Client: The target is a DUF433 domain-containing protein from Cyanobacteriota.

Target sequence: MTTAVDIGTLIVRTPGTCGGRPRIAETRITVENIAIDFNAGLTPEQIIDEKPHLTLAQIYGALAYYYANKDQIDADIAAENAEWERLEAEYMVGKVS

Starting nanobody: QVQLQESGGGLVQPGGSLRLSCAASGFTSGLFSDNWVRQAPGEGREWVSSIKNYGGSTYYADSVKGRFTIARDNVKNTLYLLMDSLKSDDTAVYYCARLVFIIGGDLTIEESWGQGTQVTVSS

In silico complex, binder last:
């Protein structure tokens, strides 16, 4: 007999893991990463091709979490991108000098 | 692991145009940038242009601004460099590179590089 999955357990937050960002349970794959891929035009099936240890239930769970928390997650992605732009500029100086 | 393959290089006259392509095998999760970097004979590497997957922002070195256009087709997973008004000092091997933003306890950047394509601007 199989027990129905509680979809509320698919996404977790853990202090110190991925900066406390919401992620797929048992993985380091964040809801933000799934949202970025989806907003870039990838289907859930295409996303899973690159992440062979995930299920469609996990991908759709992440997307449901994203849309339920969209304003905050979009703001978090923008803030991370700003920090990445700073780091990338420093990194590229080392690569091309 | 993403693999990058450039194409579209060749011989062109000053004032001419070329389009370079960089096909990526595999998709990258998270924040990344795609970049063109060039290396002229006997020189170090020079960053040329970047495009971000988030927001699609584009960036250019002053030496190519107004002449080169970077673009990305997300569905084909292919990066382009449209090169107009070419000059002899644009002669170089052009590489594409992907920089991937990886979130963990520490923020890190992973890089993948193509093998390069020769562009020669000569009369």
């Amino acid at each position: 007999m199989t027990t129905a999955v509680d979809i509320g357990t698919l996404i977790v937050r853990t202090p110190g893991t991925c900066g406390g960002r919401p992620r797929i349970a048992e993985t380091r794959i964040t809801v933000e990463n799934i949202a970025i891929d989806f907003n870039a035009g990838l289907t859930p099936e295409q996303i899973i091709d690159e992440k062979p240890h995930l299920t469609l239930a996990q991908i759709y769970g992440a997307l449901a979490y994203y849309y339920a928390n969209k304003d905050q997650i979009d703001a978090d992605i923008a803030a991370e991108n700003a920090e990445w732009e700073r780091l990338e500029a420093e990194y590229m100086v080392g690569k091309v000098s | 692991q993403v693999q990058l393959q450039e194409s579209g290089g060749g011989l062109v006259q000053p004032g001419g145009s070329l389009r370079l392509s960089c096909a990526a095998s595999g998709f990258t999760s998270g924040l990344f940038s795609d970049n063109w970097v060039r290396q002229a004979p006997g020189e170090g590497r020079e960053w040329v242009s970047s495009i971000k997957n988030y927001g699609g922002s584009t960036y250019y070195a002053d030496s190519v601004k107004g002449r080169f256009t970077i673009a990305r087709d997300n569905v084909k997973n292919t990066l382009y460099l449209l090169m107009d008004s070419l000059k002899s000092d644009d002669t170089a091997v052009y590489y594409c590179a992907r920089l991937v933003f990886i979130i963990g306890g520490d923020l890190t950047i992973e890089e993948s590089w193509g093998q390069g394509t020769q562009v020669t601007v000569s009369s």

Consultant: Every structure and outcome here is a prediction, and none is a measurement.

Client: The first trial is N53->T/G104->D. In the binder, N53 in CDR2 grazes target I36, and G104 in CDR3 grazes target C18 and G19. What happens?

Consultant: The prediction is essentially unchanged, so the start remains the incumbent, our best design so far. T53 has no stable contact, while D104 forms a salt bridge with target R28. The two effects may be small or may cancel.

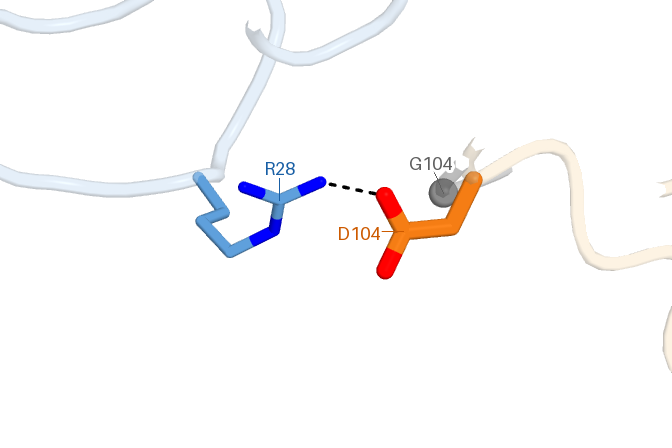
Binder G104->D beside target R28, with the old side chain in gray, the new one in orange and target residues in blue. In every panel, a dashed line is a polar contact in that particular model; the text goes by what most predictions agree on, which may be fewer bonds.

Client: What about K52->Y/Y54->K in CDR2? K52 lies against target W84 and E85 and pairs with E88, while Y54 rests on target I77 and N81.

Consultant: That is a large predicted loss, and no reliable binding arrangement emerges. Removing both a salt bridge and an aromatic contact could explain it, though neither replacement can be singled out.

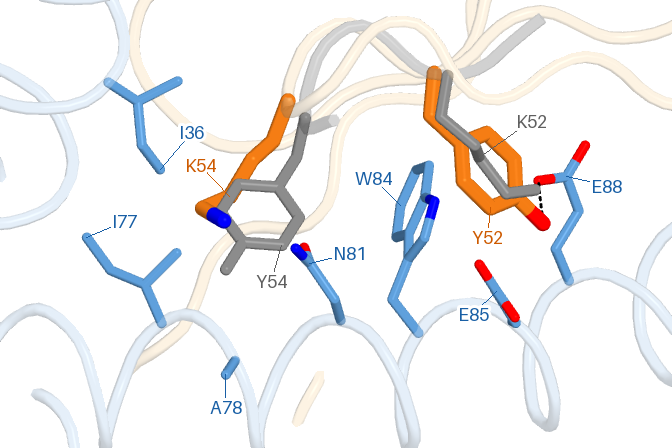
Binder K52->Y/Y54->K with target I77, N81, W84, E85 and E88.

Client: Next is F27->D/G104->D. F27 in CDR1 leans on target E50, and G104 sits lightly against target C18 and G19.

Consultant: A predicted gain makes this the incumbent. D27 only brushes target E50, K51 and H53, whereas D104 pairs with target R28 and hydrogen-bonds to the backbone of C18. An acid plausibly suits those target loops, but this trial cannot divide the credit.

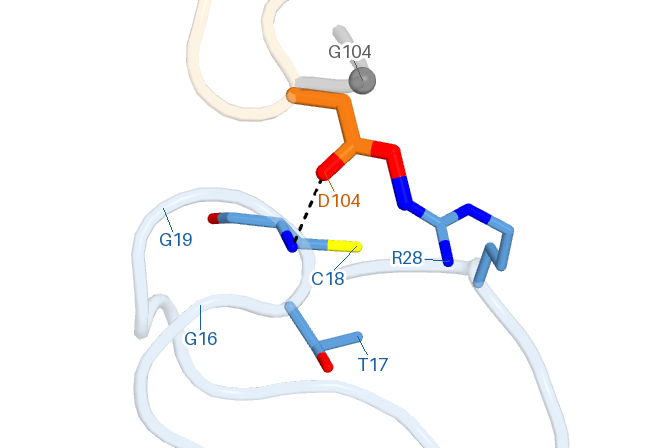
Binder G104->D with target C18, G19 and R28.

Client: And S29->Y, where the CDR1 serine rests on target N33?

Consultant: It makes no appreciable predicted difference, so serine stays. Y29 skims target N33 and K51, and binder K52 stops packing against target E85. The ring seems to find nowhere to settle.

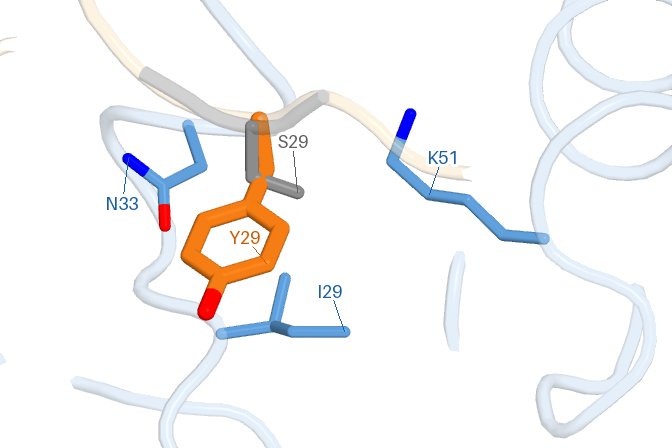
Binder S29->Y near target I29, N33 and K51.

Client: F101 in CDR3 contacts target W84 and E88. How does F101->V fare?

Consultant: It comes out level with the incumbent and is not kept. Valine still reaches target W84, while binder K52 shifts its packing from target E85 to W84 and binder Y59 loses its hydrogen bond to E85. A smaller hydrophobic group apparently suffices here.

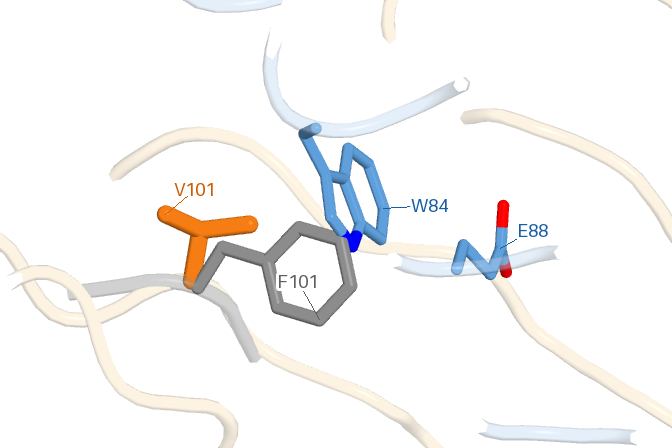
Binder F101->V with target W84 and E88.

Client: What does Y54->R do? The tyrosine lies across target I77, A78 and N81.

Consultant: It brings a large predicted loss, with no dependable model of the complex. This stretch of target helix probably suits a flat ring better than a flexible, charged chain.

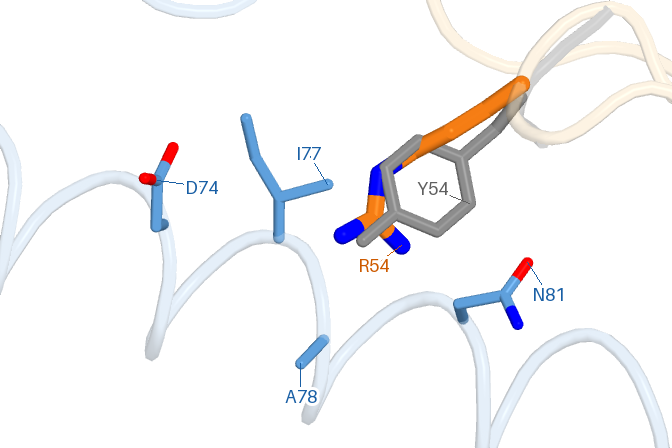
Binder Y54->R with target D74, I77, A78 and N81.

Client: Consider G30->N/S33->R in CDR1. G30 grazes target N33 and I36, while S33 touches target W84 and hydrogen-bonds to E88.

Consultant: The predicted loss is large. N30 brushes target N33, and R33 packs against target W84 and E88, forming a salt bridge with the latter. Binder K52 trades its packing against target E85 for a salt bridge. These contacts do not explain the loss, and either replacement could be responsible.

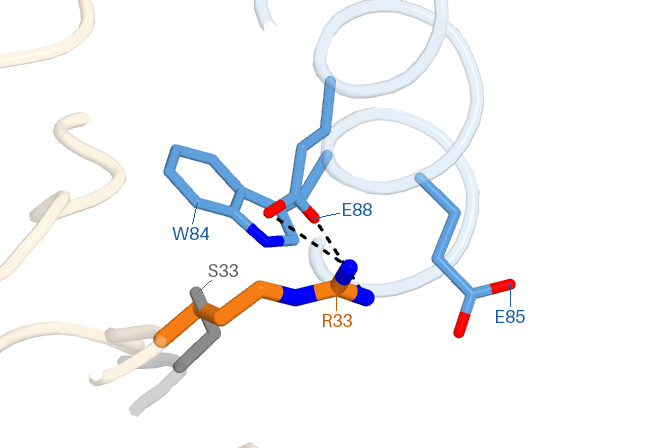
Binder S33->R with target W84, E85 and E88.

Client: What about S29->Q, at the serine next to target N33?

Consultant: The prediction hardly moves, and the incumbent stands. Q29 lightly touches target I29, N33 and K51. Binder K52 adds contacts with target W84 and E85, and binder D104 with the backbone of target G19, to no evident benefit. Position 29 looks tolerant.

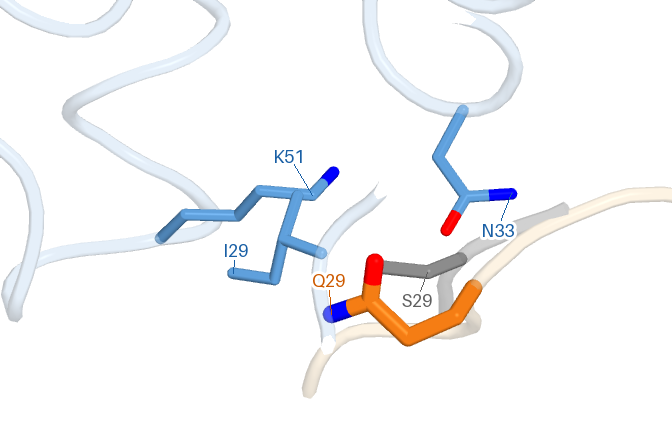
Binder S29->Q near target I29, N33 and K51.

Client: Then comes L31->F/F32->Y in CDR1. L31 nestles among target I36, E80, N81 and W84, and F32 just reaches that tryptophan.

Consultant: The pair gives a large predicted loss, and the binder cannot be placed with confidence. Phenylalanine may fit the leucine's site poorly, although the added hydroxyl at position 32 could also matter.

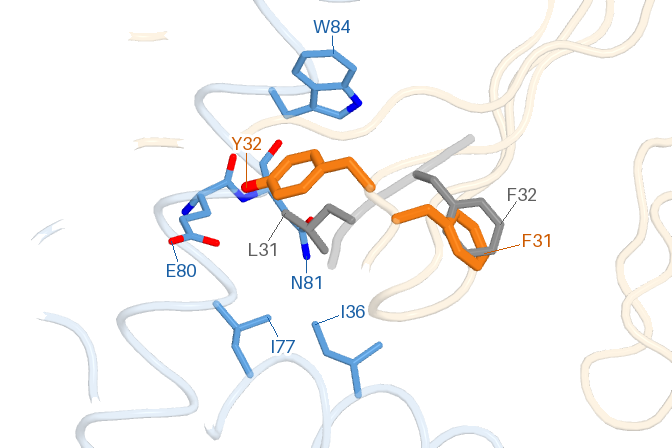
Binder L31->F/F32->Y with target I36, E80, N81 and W84.

Client: How about N35->R? This CDR1 asparagine has only glancing contact with target E88 and M92.

Consultant: A loss is predicted. Arginine merely skims target E88, Y91 and M92, with no salt bridge. Although binder K52 and D104 gain polar contacts, binder L99 loses target M92 and binder Y59 loses its bond to target E85. The longer chain may disturb neighboring packing.

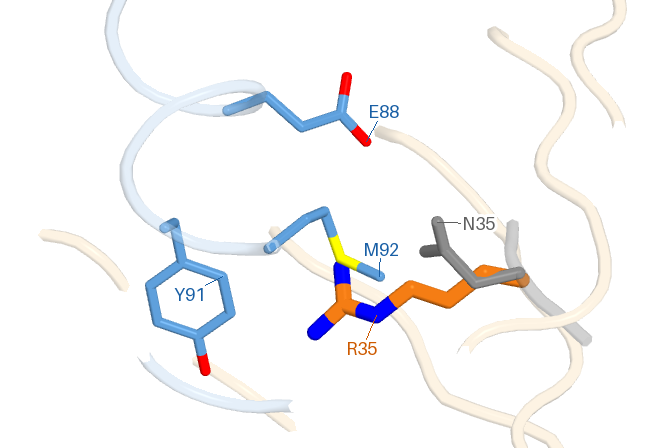
Binder N35->R with target E88, Y91 and M92.

Client: What happens with L31->H alone, in the site lined by target I36, E80, N81 and W84?

Consultant: It is a predicted loss. Histidine keeps target I36 and N81 and adds I77, but gives up E80 and W84. Closer packing by binder D27 and K52 does not compensate. A flat, polar ring probably fills the site less well than leucine.

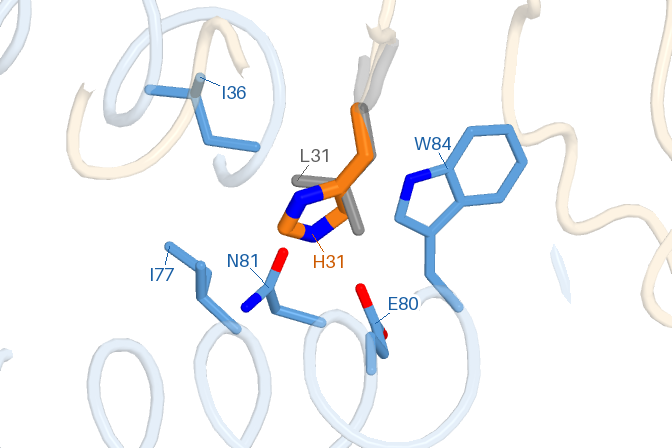
Binder L31->H among target I36, I77, E80, N81 and W84.

Client: Next is N53->S/I103->R. N53 brushes target I36 and W84. I103 in CDR3 lies against target R21 and E80, with a backbone hydrogen bond to R21.

Consultant: The predicted result is a tie, so neither is kept. S53 has no lasting contact. R103 still packs against target R21 and forms a salt bridge with target E83, an attraction that the like charge of R21 may offset.

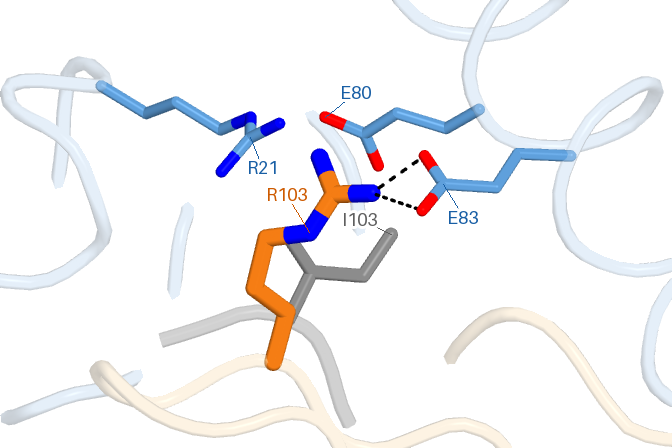
Binder I103->R with target R21, E80 and E83.

Client: And Y54->N, at the tyrosine covering target I77, A78 and N81?

Consultant: A large predicted loss follows. Asparagine scarcely reaches target I77 and N81. Since both a long charged chain and a short neutral one fare badly, the ring's broad surface is probably what counts.

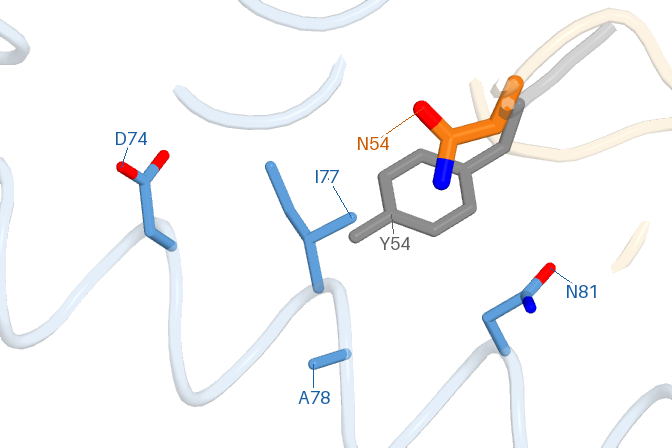
Binder Y54->N with target D74, I77, A78 and N81.

Client: What of L31->Y/S33->N? L31 contacts target I36, E80, N81 and W84, and S33 meets target W84 and hydrogen-bonds to E88.

Consultant: Together they cause a large predicted loss and leave no trustworthy structure. Both side chains grow, so crowding near target W84 is plausible, but their effects cannot be separated.

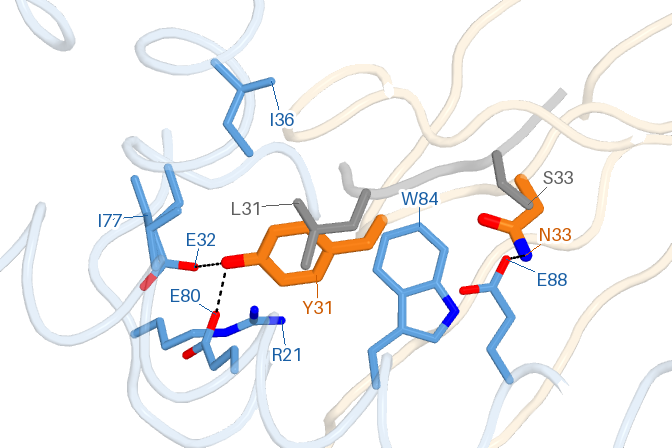
Binder L31->Y/S33->N with target I36, E80, W84 and E88.

Client: How does L31->V do, starting from those same leucine contacts?

Consultant: The prediction shows a large loss, with no convincing placement of the binder. Valine is hydrophobic too, but it is shorter and branches closer to the backbone, which suggests that reach and shape matter.

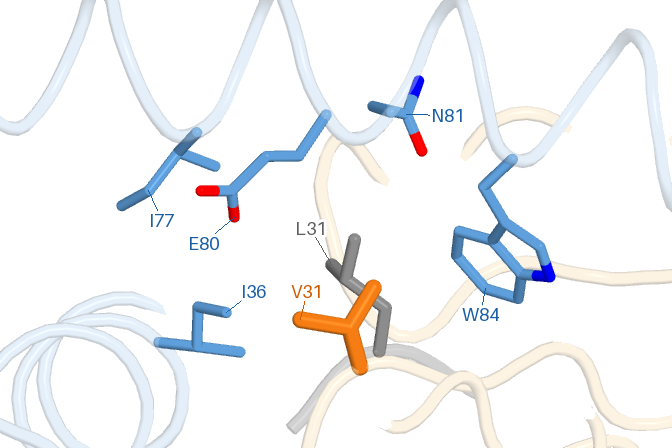
Binder L31->V with target I36, E80, N81 and W84.

Client: And L31->N, again amid target I36, E80, N81 and W84?

Consultant: That gives a predicted loss, so leucine stays. Asparagine retains packing only with target W84. It is polar but branches where leucine does, which may be why it costs less than valine.

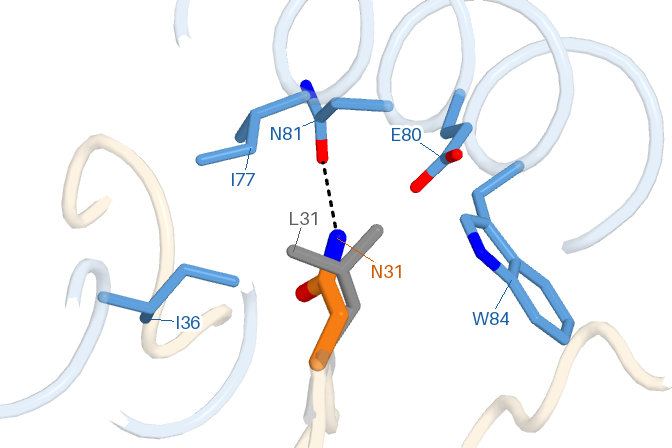
Binder L31->N with target I36, E80, N81 and W84.

Client: G105 in CDR3 grazes target G19. What does G105->D bring?

Consultant: It brings a predicted gain and joins the incumbent. D105 only brushes target G16, so direct contacts do not explain the result. An effect on the binder loop's shape or charge is possible.

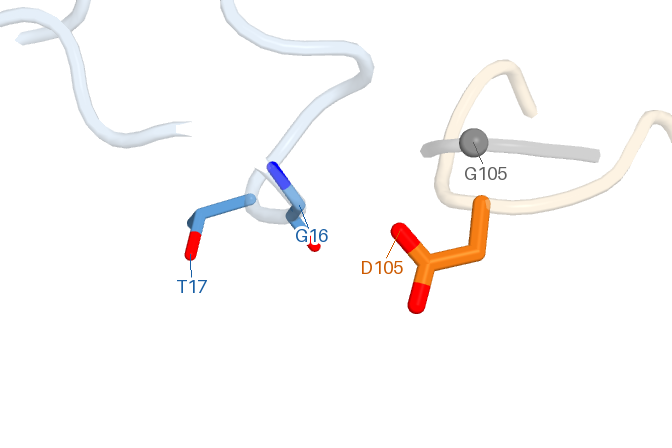
Binder G105->D near target G16 and T17.

Client: Now take D104->G. The aspartate pairs with target R28 and hydrogen-bonds to the backbone of target C18.

Consultant: The outcome is a predicted loss, and D104 is retained. Glycine makes no persistent contact. This trial isolates position 104 and suggests that its polar contacts help, even with another acid next door.

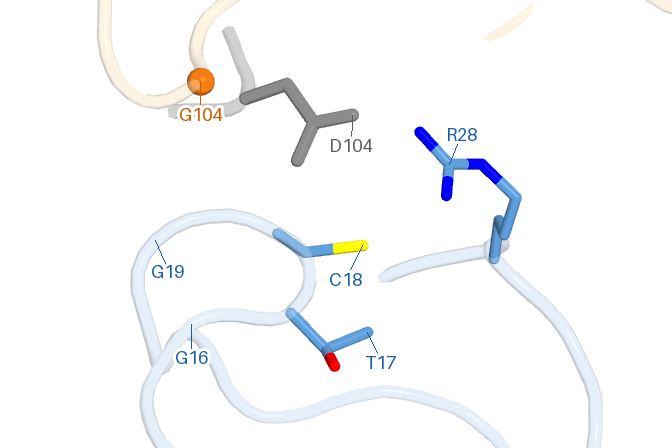
Binder D104->G with target C18, G19 and R28.

Client: What about E111->D in CDR3? The glutamate packs against target Y91, hydrogen-bonds to it and forms a salt bridge with target K95.

Consultant: A gain is predicted, and the replacement is carried forward. Aspartate keeps all those interactions. Binder N35 now packs against target M92 and binder W113 against target K95, though binder K52 loses its packing with target E85. The shorter acid may draw this edge of the binder closer.

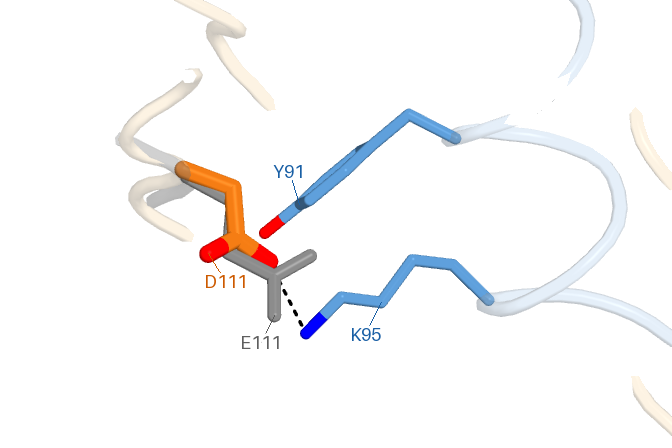
Binder E111->D with target Y91 and K95.

Client: Which design is best overall?

Consultant: The one carrying F27->D/G104->D/G105->D/E111->D, a large predicted gain over the start, with a confidently modelled interface.

Final sequence: QVQLQESGGGLVQPGGSLRLSCAASGDTSGLFSDNWVRQAPGEGREWVSSIKNYGGSTYYADSVKGRFTIARDNVKNTLYLLMDSLKSDDTAVYYCARLVFIIDDDLTIEDSWGQGTQVTVSS

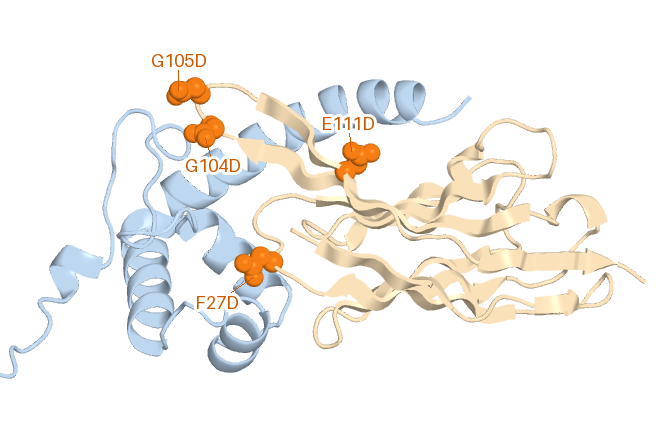
The final complex, with the target in pale blue, the binder in pale orange and side chains that differ from the start as orange spheres.

Client: What does this target want from a binder?

Consultant: The predictions favor hydrophobic packing along the target helix bearing W84, L87, Y91 and M92, supplied by binder L99, F101, L107 and I109. Of these, only position 101 is varied, and it tolerates valine. They also favor leucine at binder position 31, between target I36 and W84, and tyrosine at 54, over target I77 and N81.

Around that core, they favor matched polar groups: binder D104 for target R28 and the C18 backbone, and the short acid D111 for target Y91 and K95. Binder S33 and K52 engage target E88, though neither is tested alone, and binder D105 helps for unclear reasons.

They argue against shortening L31 or making it polar, exchanging Y54 for arginine or asparagine, and putting arginine at binder position 35. Larger side chains at position 29 offer nothing, and a new salt bridge does not by itself ensure a predicted gain.